Mutating a nanobody against a Pseudomonas Tsi6 domain

The target is a Tsi6 domain-containing protein from Pseudomonas: MKPTTPLGYVQKAIDITAQRNKACPAYPIYGMLLNQLDYVKAVFEGREQDKSKLHQLSIGAIASKDFEENDPELARALKDAYYVAIQSARGLKVQLPD

The starting binder is a nanobody, numbered sequentially along its chain: EVQLVESGGGLVQPGGSLRLSCAASGRTSYIYLMAWFRQAPGQEREFVAGINAPGTRILYADSVRGRFTNSRDNSKNTLYLQMNSLRAEDTAVYYCAATTRIRGTRGRRLESYGYWGQGTLVTVSS

Here is the predicted structure of the unmutated complex.
């Protein structure tokens, strides 16, 4: 089901990453991804005022380097979340992935 | 630090079925990918099927797709290969393999796997 909002894409990435974290709790990479995604969610919800860390997200690079082959569902979700987050960081009108 | 033990091999007629098991022990919570490879006499070891730790990515060699089912029970630290519609060409020693690395790991590639079992023989013959 495709999200219809930028926040929806961030939430989808959170949900998938959380499922992986639950299945594989020994791997700290999922918790690290959730921390960044929770920050993005807080920014989009207006709960976080400091947008400067949106320029420091590593979720897109991790998706490409670590998960593109081994977990393409997670990789796509992370890339989509990054796509909406970086547009907001750049002050652009946020367009949805596709 | 990870040990793998295969079981379930044997002699079976063409068209028959077998279920292989691979029991993992040791530092099993760090296993990211598990896979089955096989090696027939005079052949290189070839990829059969693989599965990631969350169970969300399951890969098959084209030669077994639709006939073999790869699954993983993380509560028992066990990888299964259900083999149906067996053919003479499936005769091989089947090896369980595992890796603890995510980065740079290619699930179909033999060199991605640092942990190996001793193998279990499957013979498909009339």
């Amino acid at each position: 089901m495709k999200p219809t909002t930028p926040l929806g894409y961030v939430q989808k990435a959170i949900d998938i990453t959380a499922q992986r974290n639950k299945a594989c709790p020994a791997y700290p990479i999922y918790g690290m991804l959730l921390n960044q995604l929770d920050y993005v969610k807080a920014v989009f919800e207006g709960r976080e005022q400091d947008k400067s860390k949106l320029h420091q997200l590593s979720i897109g690079a991790i998706a490409s380097k670590d998960f593109e082959e081994n977990d393409p569902e997670l990789a796509r979700a992370l890339k989509d979340a990054y796509y909406v987050a970086i547009q907001s960081a750049r002050g652009l009108k946020v367009q949805l992935p596709d | 630090e990870v040990q793998l033990v295969e079981s379930g091999g044997g002699l079976v007629q063409p068209g028959g079925s077998l279920r292989l098991s691979c029991a993992a022990s040791g530092r099993t919570s760090y296993i990211y990918l598990m896979a089955w490879f096989r090696q027939a006499p005079g052949q290189e070891r070839e990829f059969v099927a693989g599965i990631n730790a969350p169970g969300t990515r399951i890969l098959y060699a084209d030669s077994v797709r639709g006939r073999f089912t790869n699954s993983r029970d993380n509560s028992k630290n066990t990888l299964y290969l259900q083999m149906n519609s067996l053919r003479a060409e499936d005769t091989a020693v089947y090896y369980c393999a595992a890796t603890t690395r995510i980065r740079g790991t290619r699930g179909r590639r033999l060199e991605s796997y640092g942990y190996w079992g001793q193998g279990t023989l499957v013979t498909v013959s009339s």

Every structure and binding outcome here is a computed prediction, and none comes from an experiment.

Round 1 changes the binder's S to E at position 29 and T to V at position 105. S29, in the CDR1 loop, grazes target A26 and Y27, while T105, in CDR3, hydrogen-bonds through its backbone to target N70. How do these mutations alter recognition of the target?

Prediction: Recognition is about the same, so the starting design remains the running best. Both new residues keep the old contacts, although neighbouring CDR3 contacts shift. Valine probably fits because it resembles threonine in shape and the bond needs only the backbone.

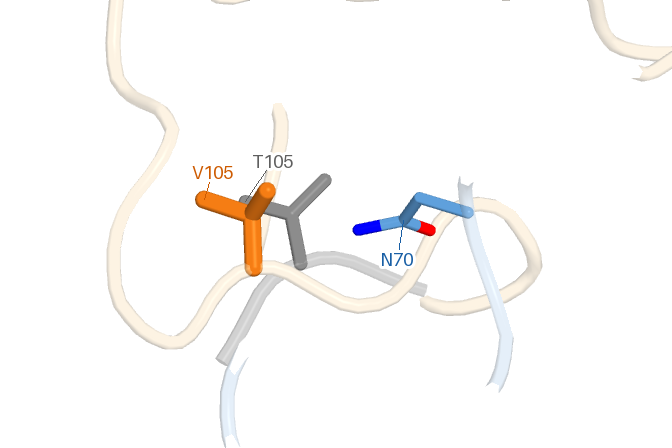
T to V at position 105 beside target N70, with the old side chain gray, the new one orange and the target blue. Here and below, any dashes link polar atoms that lie close in one sampled model; the text follows the consensus of the predictions, so the two can differ.

Round 2 tries I to E at position 31 and N to D at position 52. The binder's I31 brushes target Y27, and N52, in CDR2, hydrogen-bonds to the backbone of target N70. Does this pair weaken the interaction?

Prediction: Yes, severely, and no reliable pose emerges. Aspartate cannot donate a hydrogen bond as asparagine does, and two added negative charges may suit this acidic site poorly, but either mutation could be responsible.

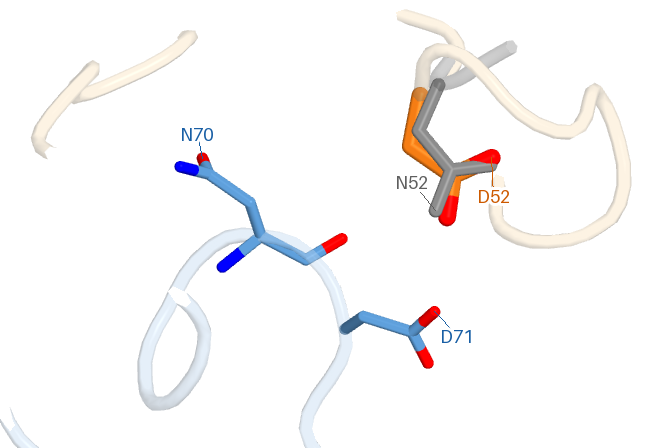
N to D at position 52, laid onto the earlier pose near target N70 and D71.

Round 3 combines Y to F at binder position 30, R to I at position 57 and G to Q at position 104. The tyrosine rests on target A26 and makes a backbone hydrogen bond to Y27. The arginine bonds to the target's E69 backbone and lies against N70 and P72, while the glycine grazes target K65. If built, would this variant beat the running best?

Prediction: Probably not; it falls far short and cannot be placed with confidence. Losing arginine's reach or glycine's flexibility could explain this.

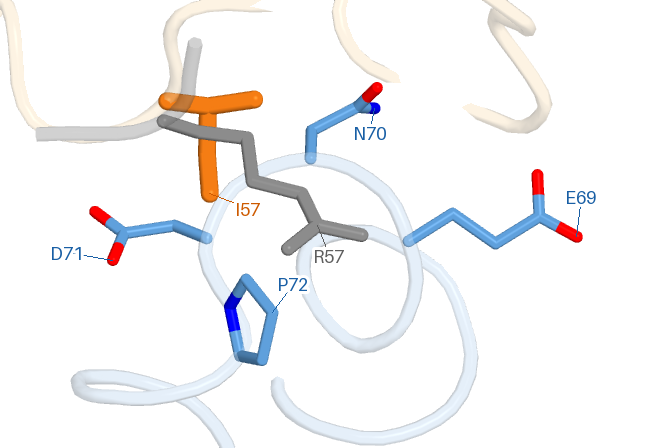
R to I at position 57, with target E69, N70, D71 and P72.

Round 4 makes one mutation, S to F at position 29, where the binder's serine lightly touches target A26 and Y27. How does recognition change?

Prediction: It worsens sharply, leaving no dependable pose. Glutamate is tolerated here in round 1, so the likely trouble is the bulky aromatic ring, which may disturb the shape of CDR1.

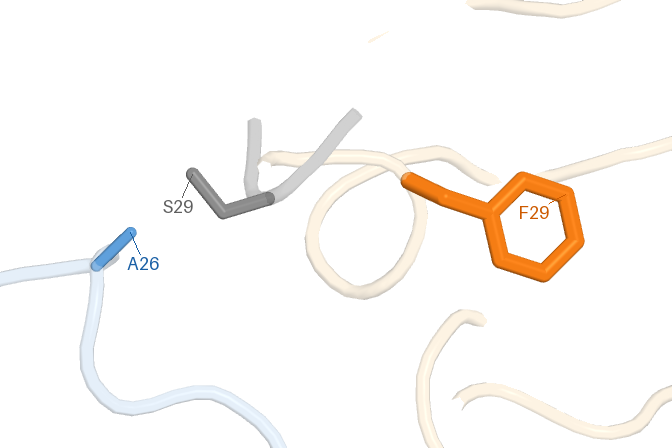
S to F at position 29, laid onto the earlier pose beside target A26.

Round 5 brings Y to G at binder position 30, T to V at position 105 and R to K at position 106. The tyrosine contacts target A26 and Y27, the threonine's backbone bonds to target N70, and the arginine forms a salt bridge with target E69. Do these mutations weaken the interaction?

Prediction: Yes, they weaken it. The backbone bonds survive, and binder G107 adds one to target N70, but the packing against A26 and the salt bridge disappear. Removing the tyrosine ring is a plausible cause, though it is not tested alone.

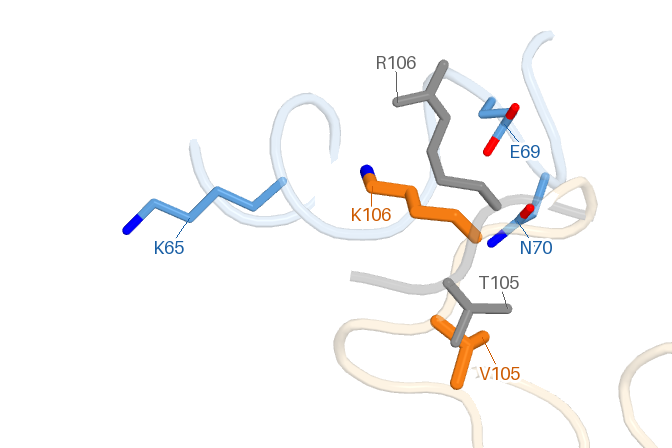
R to K at position 106 and T to V at position 105, with target K65, E69 and N70.

Round 6 tries Y to F at position 32, G to I at position 107 and E to G at position 111. Binder Y32 sits against target Y27 and N70, with a backbone bond to Y27. G107 skims target E69 and N70, and E111 has no lasting contact. Would this variant outdo the running best?

Prediction: Most likely, yes, and all three mutations carry forward. F32 adds contact with target F67, while I107 makes backbone bonds to target E69 and N70 and leans on N70. A better anchored CDR3 is a plausible explanation, but this round cannot separate the three effects.

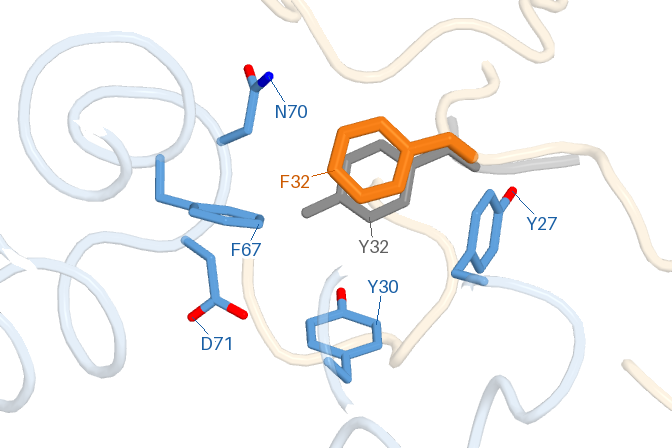
Y to F at position 32, among target Y27, Y30, F67, N70 and D71.

Round 7 changes S to N at position 29, T to P at position 56 and R to G at position 106. In the running best, S29 grazes target A26 and Y27, T56 hydrogen-bonds to target R20 and D71, and R106 lies against target E69. What happens to recognition?

Prediction: It worsens. All three new residues make only glancing contact, and new backbone bonds elsewhere apparently do not compensate. Proline lacks threonine's hydroxyl, and glycine removes a positive charge beside E69, so either could contribute.

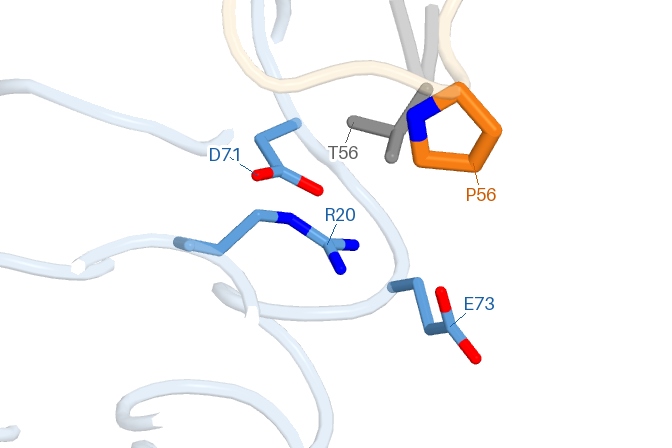
T to P at position 56, with target R20, D71 and E73.

Round 8 pairs A to F at position 53 with R to L at position 103. Binder A53 brushes target C24 and Y27, and R103 forms a salt bridge with target D66. Is the interaction weakened?

Prediction: Yes. F53 only grazes C24, and L103 still touches D66 but cannot pair with its charge. The missing salt bridge is a likely cost, even though binder G104 gains a backbone bond to D66. The added ring may also play a part.

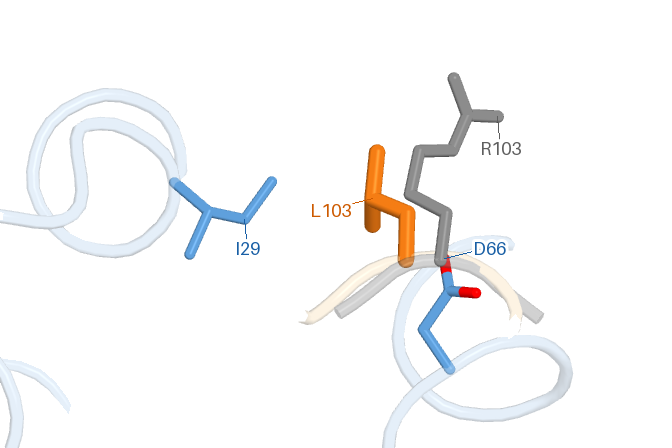
R to L at position 103, beside target I29 and D66.

Round 9 makes I to V at position 31, G to P at position 104 and I to L at position 107. Binder I31 now has a backbone bond to target Y27, G104 skims target D66, and I107 has backbone bonds to target E69 and N70. Would this variant bind better than the running best?

Prediction: Probably not; it fares far worse, with no trustworthy pose. Proline is the natural suspect, since it restricts the backbone where glycine leaves it free, but there are no contacts to confirm that.

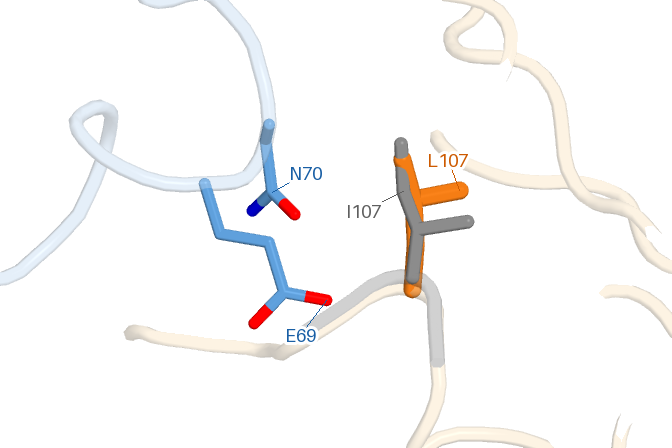
I to L at position 107, with target E69 and N70.

Round 10 tries F to Y at position 32, restoring the original residue. The binder's phenylalanine touches target Y27, F67 and N70 and has a backbone bond to Y27. How does this affect recognition?

Prediction: Recognition improves, giving a new running best. Y32 keeps those contacts except F67, and binder G104 gains a backbone bond to target D66. The hydroxyl may suit the polar surroundings, although it shows no bond of its own. The gain in round 6 therefore seems to come from position 107, position 111 or both.

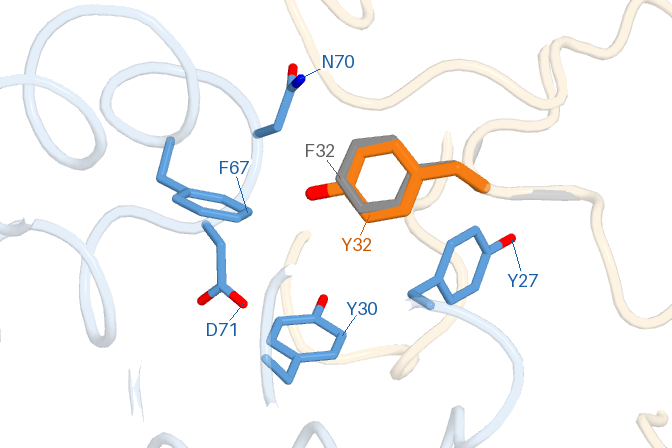
F to Y at position 32, among target Y27, Y30, F67, N70 and D71.

Round 11 combines Y to V at position 32, L to N at position 33 and T to W at position 56. Binder Y32 contacts target Y27 and N70, L33 rests on N70, and T56 touches target R20 and bonds to D71. Do these mutations loosen the interaction?

Prediction: Yes, greatly. Binder positions 30 to 32 lose their backbone bonds to target Y27, N33 hardly reaches N70, and W56 touches R20 and D71 without the hydrogen bond. The smaller side chains may leave CDR1 poorly supported, though the tryptophan could share the blame.

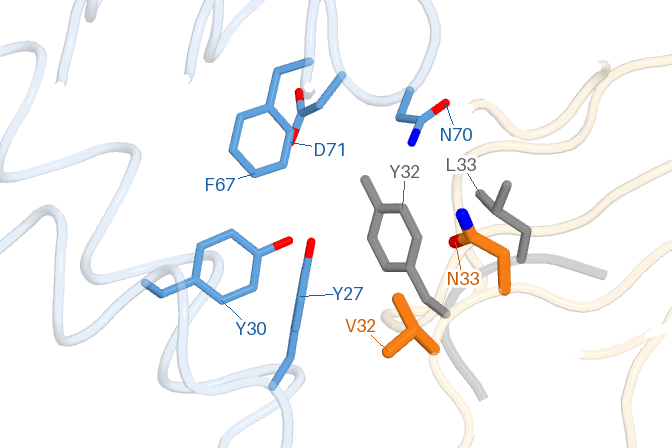
Y to V at position 32 and L to N at position 33, near target Y27, F67 and N70.

Round 12 tests R to K at position 106 alone. The binder's arginine lies against target E69 and, in this design, bonds to the backbone of target K65. Would the lysine variant beat the running best?

Prediction: Probably not; they are about even, and arginine stays. Lysine loses the K65 bond but keeps the E69 contact, suggesting that a long, positive side chain is enough.

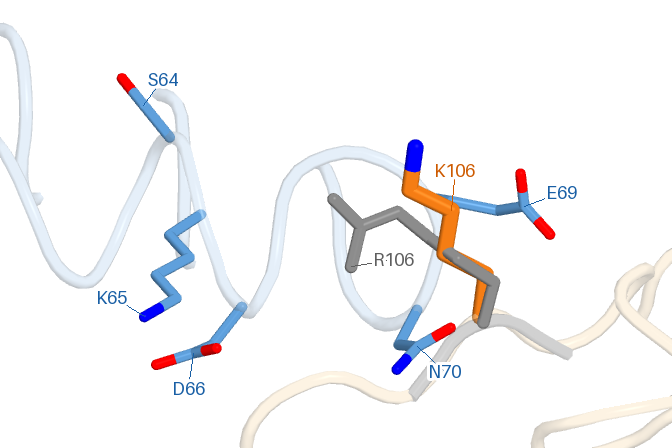
R to K at position 106, near target K65, D66 and E69.

Round 13 pairs T to V at position 105 with I to L at position 107. Binder T105 bonds to target N70 through both backbone and side chain. I107 rests on N70 and makes backbone bonds to it and to target E69. How does recognition respond?

Prediction: It improves, and both mutations join the running best. V105 gives up the side-chain bond, the backbone bonds hold, and L107 adds packing against E69. Leucine's shape may fit better here, though valine could contribute too. This also suggests that leucine alone does not explain round 9.

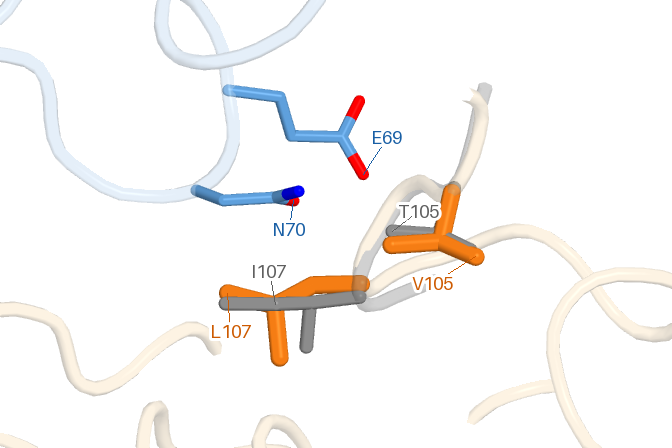
I to L at position 107 and T to V at position 105, with target E69 and N70.

Round 14 changes R to N at position 106, where the binder's arginine lies along target E69. Does this weaken the interaction?

Prediction: Yes, it does. N106 still touches E69, but binder L107 and R108 lose their backbone bonds to it, and R108 loses its packing too. Since lysine is tolerated, length or positive charge probably helps hold this stretch against the glutamate.

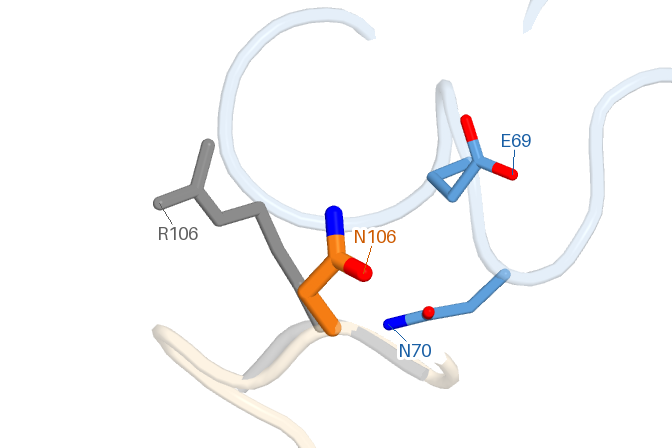
R to N at position 106, beside target E69 and N70.

Round 15 tries R to V at position 57. This CDR2 arginine bonds to the backbone of target E69 and rests against N70 and P72. If built, would the variant surpass the running best?

Prediction: Probably not; it falls short. Valine keeps only the N70 contact, and binder T56 loses its bond to target D71. A short, nonpolar side chain apparently cannot replace arginine's reach and hydrogen bonding.

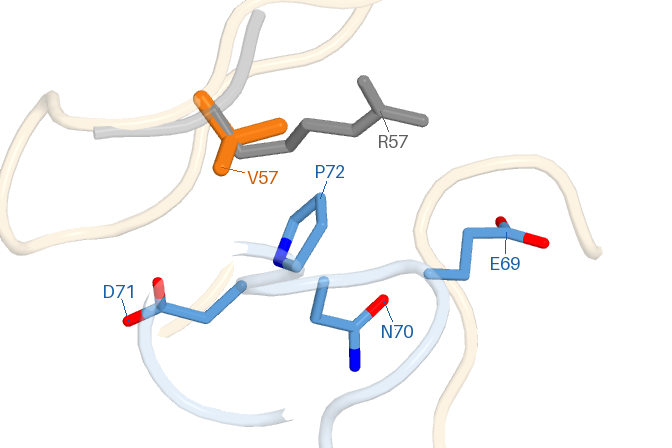
R to V at position 57, with target E69, N70, D71 and P72.

Round 16 makes Y to F at position 32, R to G at position 103 and V to G at position 105. Binder Y32 contacts target Y27 and N70, R103 touches target I29 and forms a salt bridge with D66, and V105 has a backbone bond to target N70. How is recognition altered?

Prediction: It becomes much worse. The glycines make only faint contact, losing the salt bridge and the N70 bond. F32 touches target F67, but both it and binder Y30 lose their backbone bonds to target Y27. Three consecutive glycines may also make CDR3 too floppy.

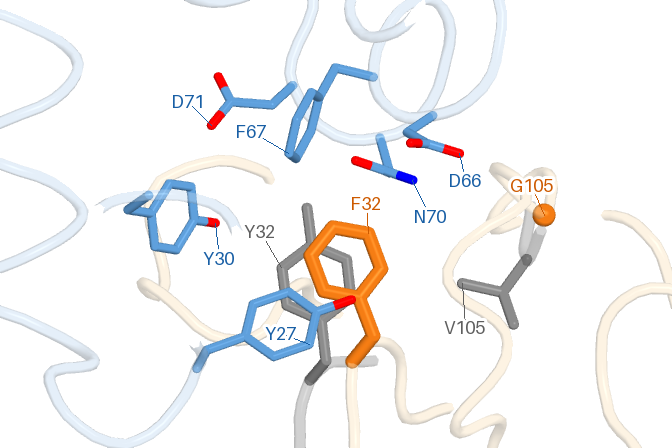
Y to F at position 32 and V to G at position 105, near target Y27, D66, F67 and N70.

Round 17 combines S to E at position 29 with R to E at position 108. Binder S29 grazes target A26 and Y27, while R108 lies against target E69 and makes a backbone bond to it. Does the pair weaken the interaction?

Prediction: Yes, by a wide margin. The light contacts at position 29 persist, but E108 has no stable contact, and binder L107 loses its bond to E69. Because glutamate at position 29 is tolerated in round 1, repulsion between binder E108 and target E69 is the likelier cause.

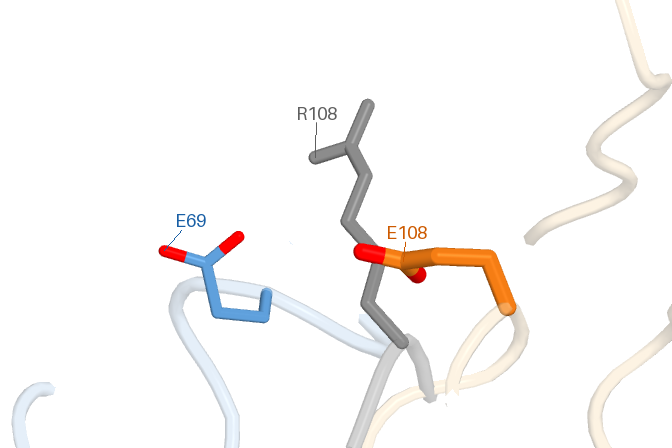
R to E at position 108, with target E69.

The best design overall comes from round 13, with a confidently modelled interface and far better predicted binding than the start. It carries T to V at position 105, G to L at position 107 and E to G at position 111.

Its sequence is: EVQLVESGGGLVQPGGSLRLSCAASGRTSYIYLMAWFRQAPGQEREFVAGINAPGTRILYADSVRGRFTNSRDNSKNTLYLQMNSLRAEDTAVYYCAATTRIRGVRLRRLGSYGYWGQGTLVTVSS

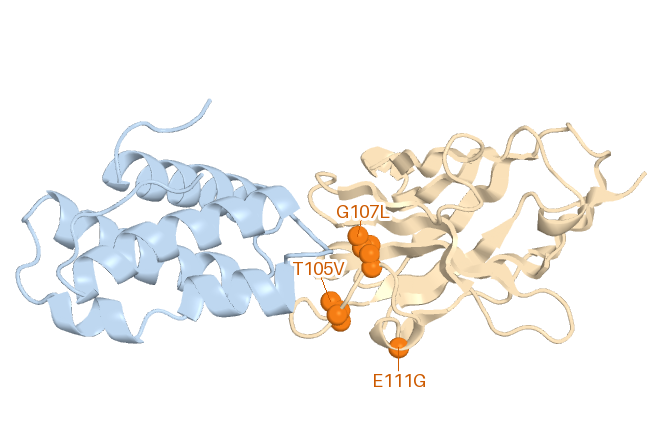
The final complex, with the target pale blue, the binder pale orange and side chains that differ from the start as orange spheres.

The predictions favor a binder whose CDR3 backbone, from positions 104 to 108, hydrogen-bonds along target D66, E69 and N70. Positive side chains suit this acidic patch: arginine at binder positions 103 and 108, and arginine or lysine at 106. Valine at 105 and leucine at 107 do well together, while binder I102 sits among the target's Y27, I29, Y30 and F67.

In the other binder loops, the predictions favor tyrosine at 32, with the CDR1 backbone bonded to target Y27, and arginine at 57 reaching the target's E69 backbone. Binder N52 and T56 supply hydrogen bonds that look worth keeping, although neither is mutated alone. The changes to avoid appear to be new negative charges facing the acidic patch, a bulky ring at binder position 29, short replacements for the contacting arginines, and proline or extra glycines within binder positions 103 to 106.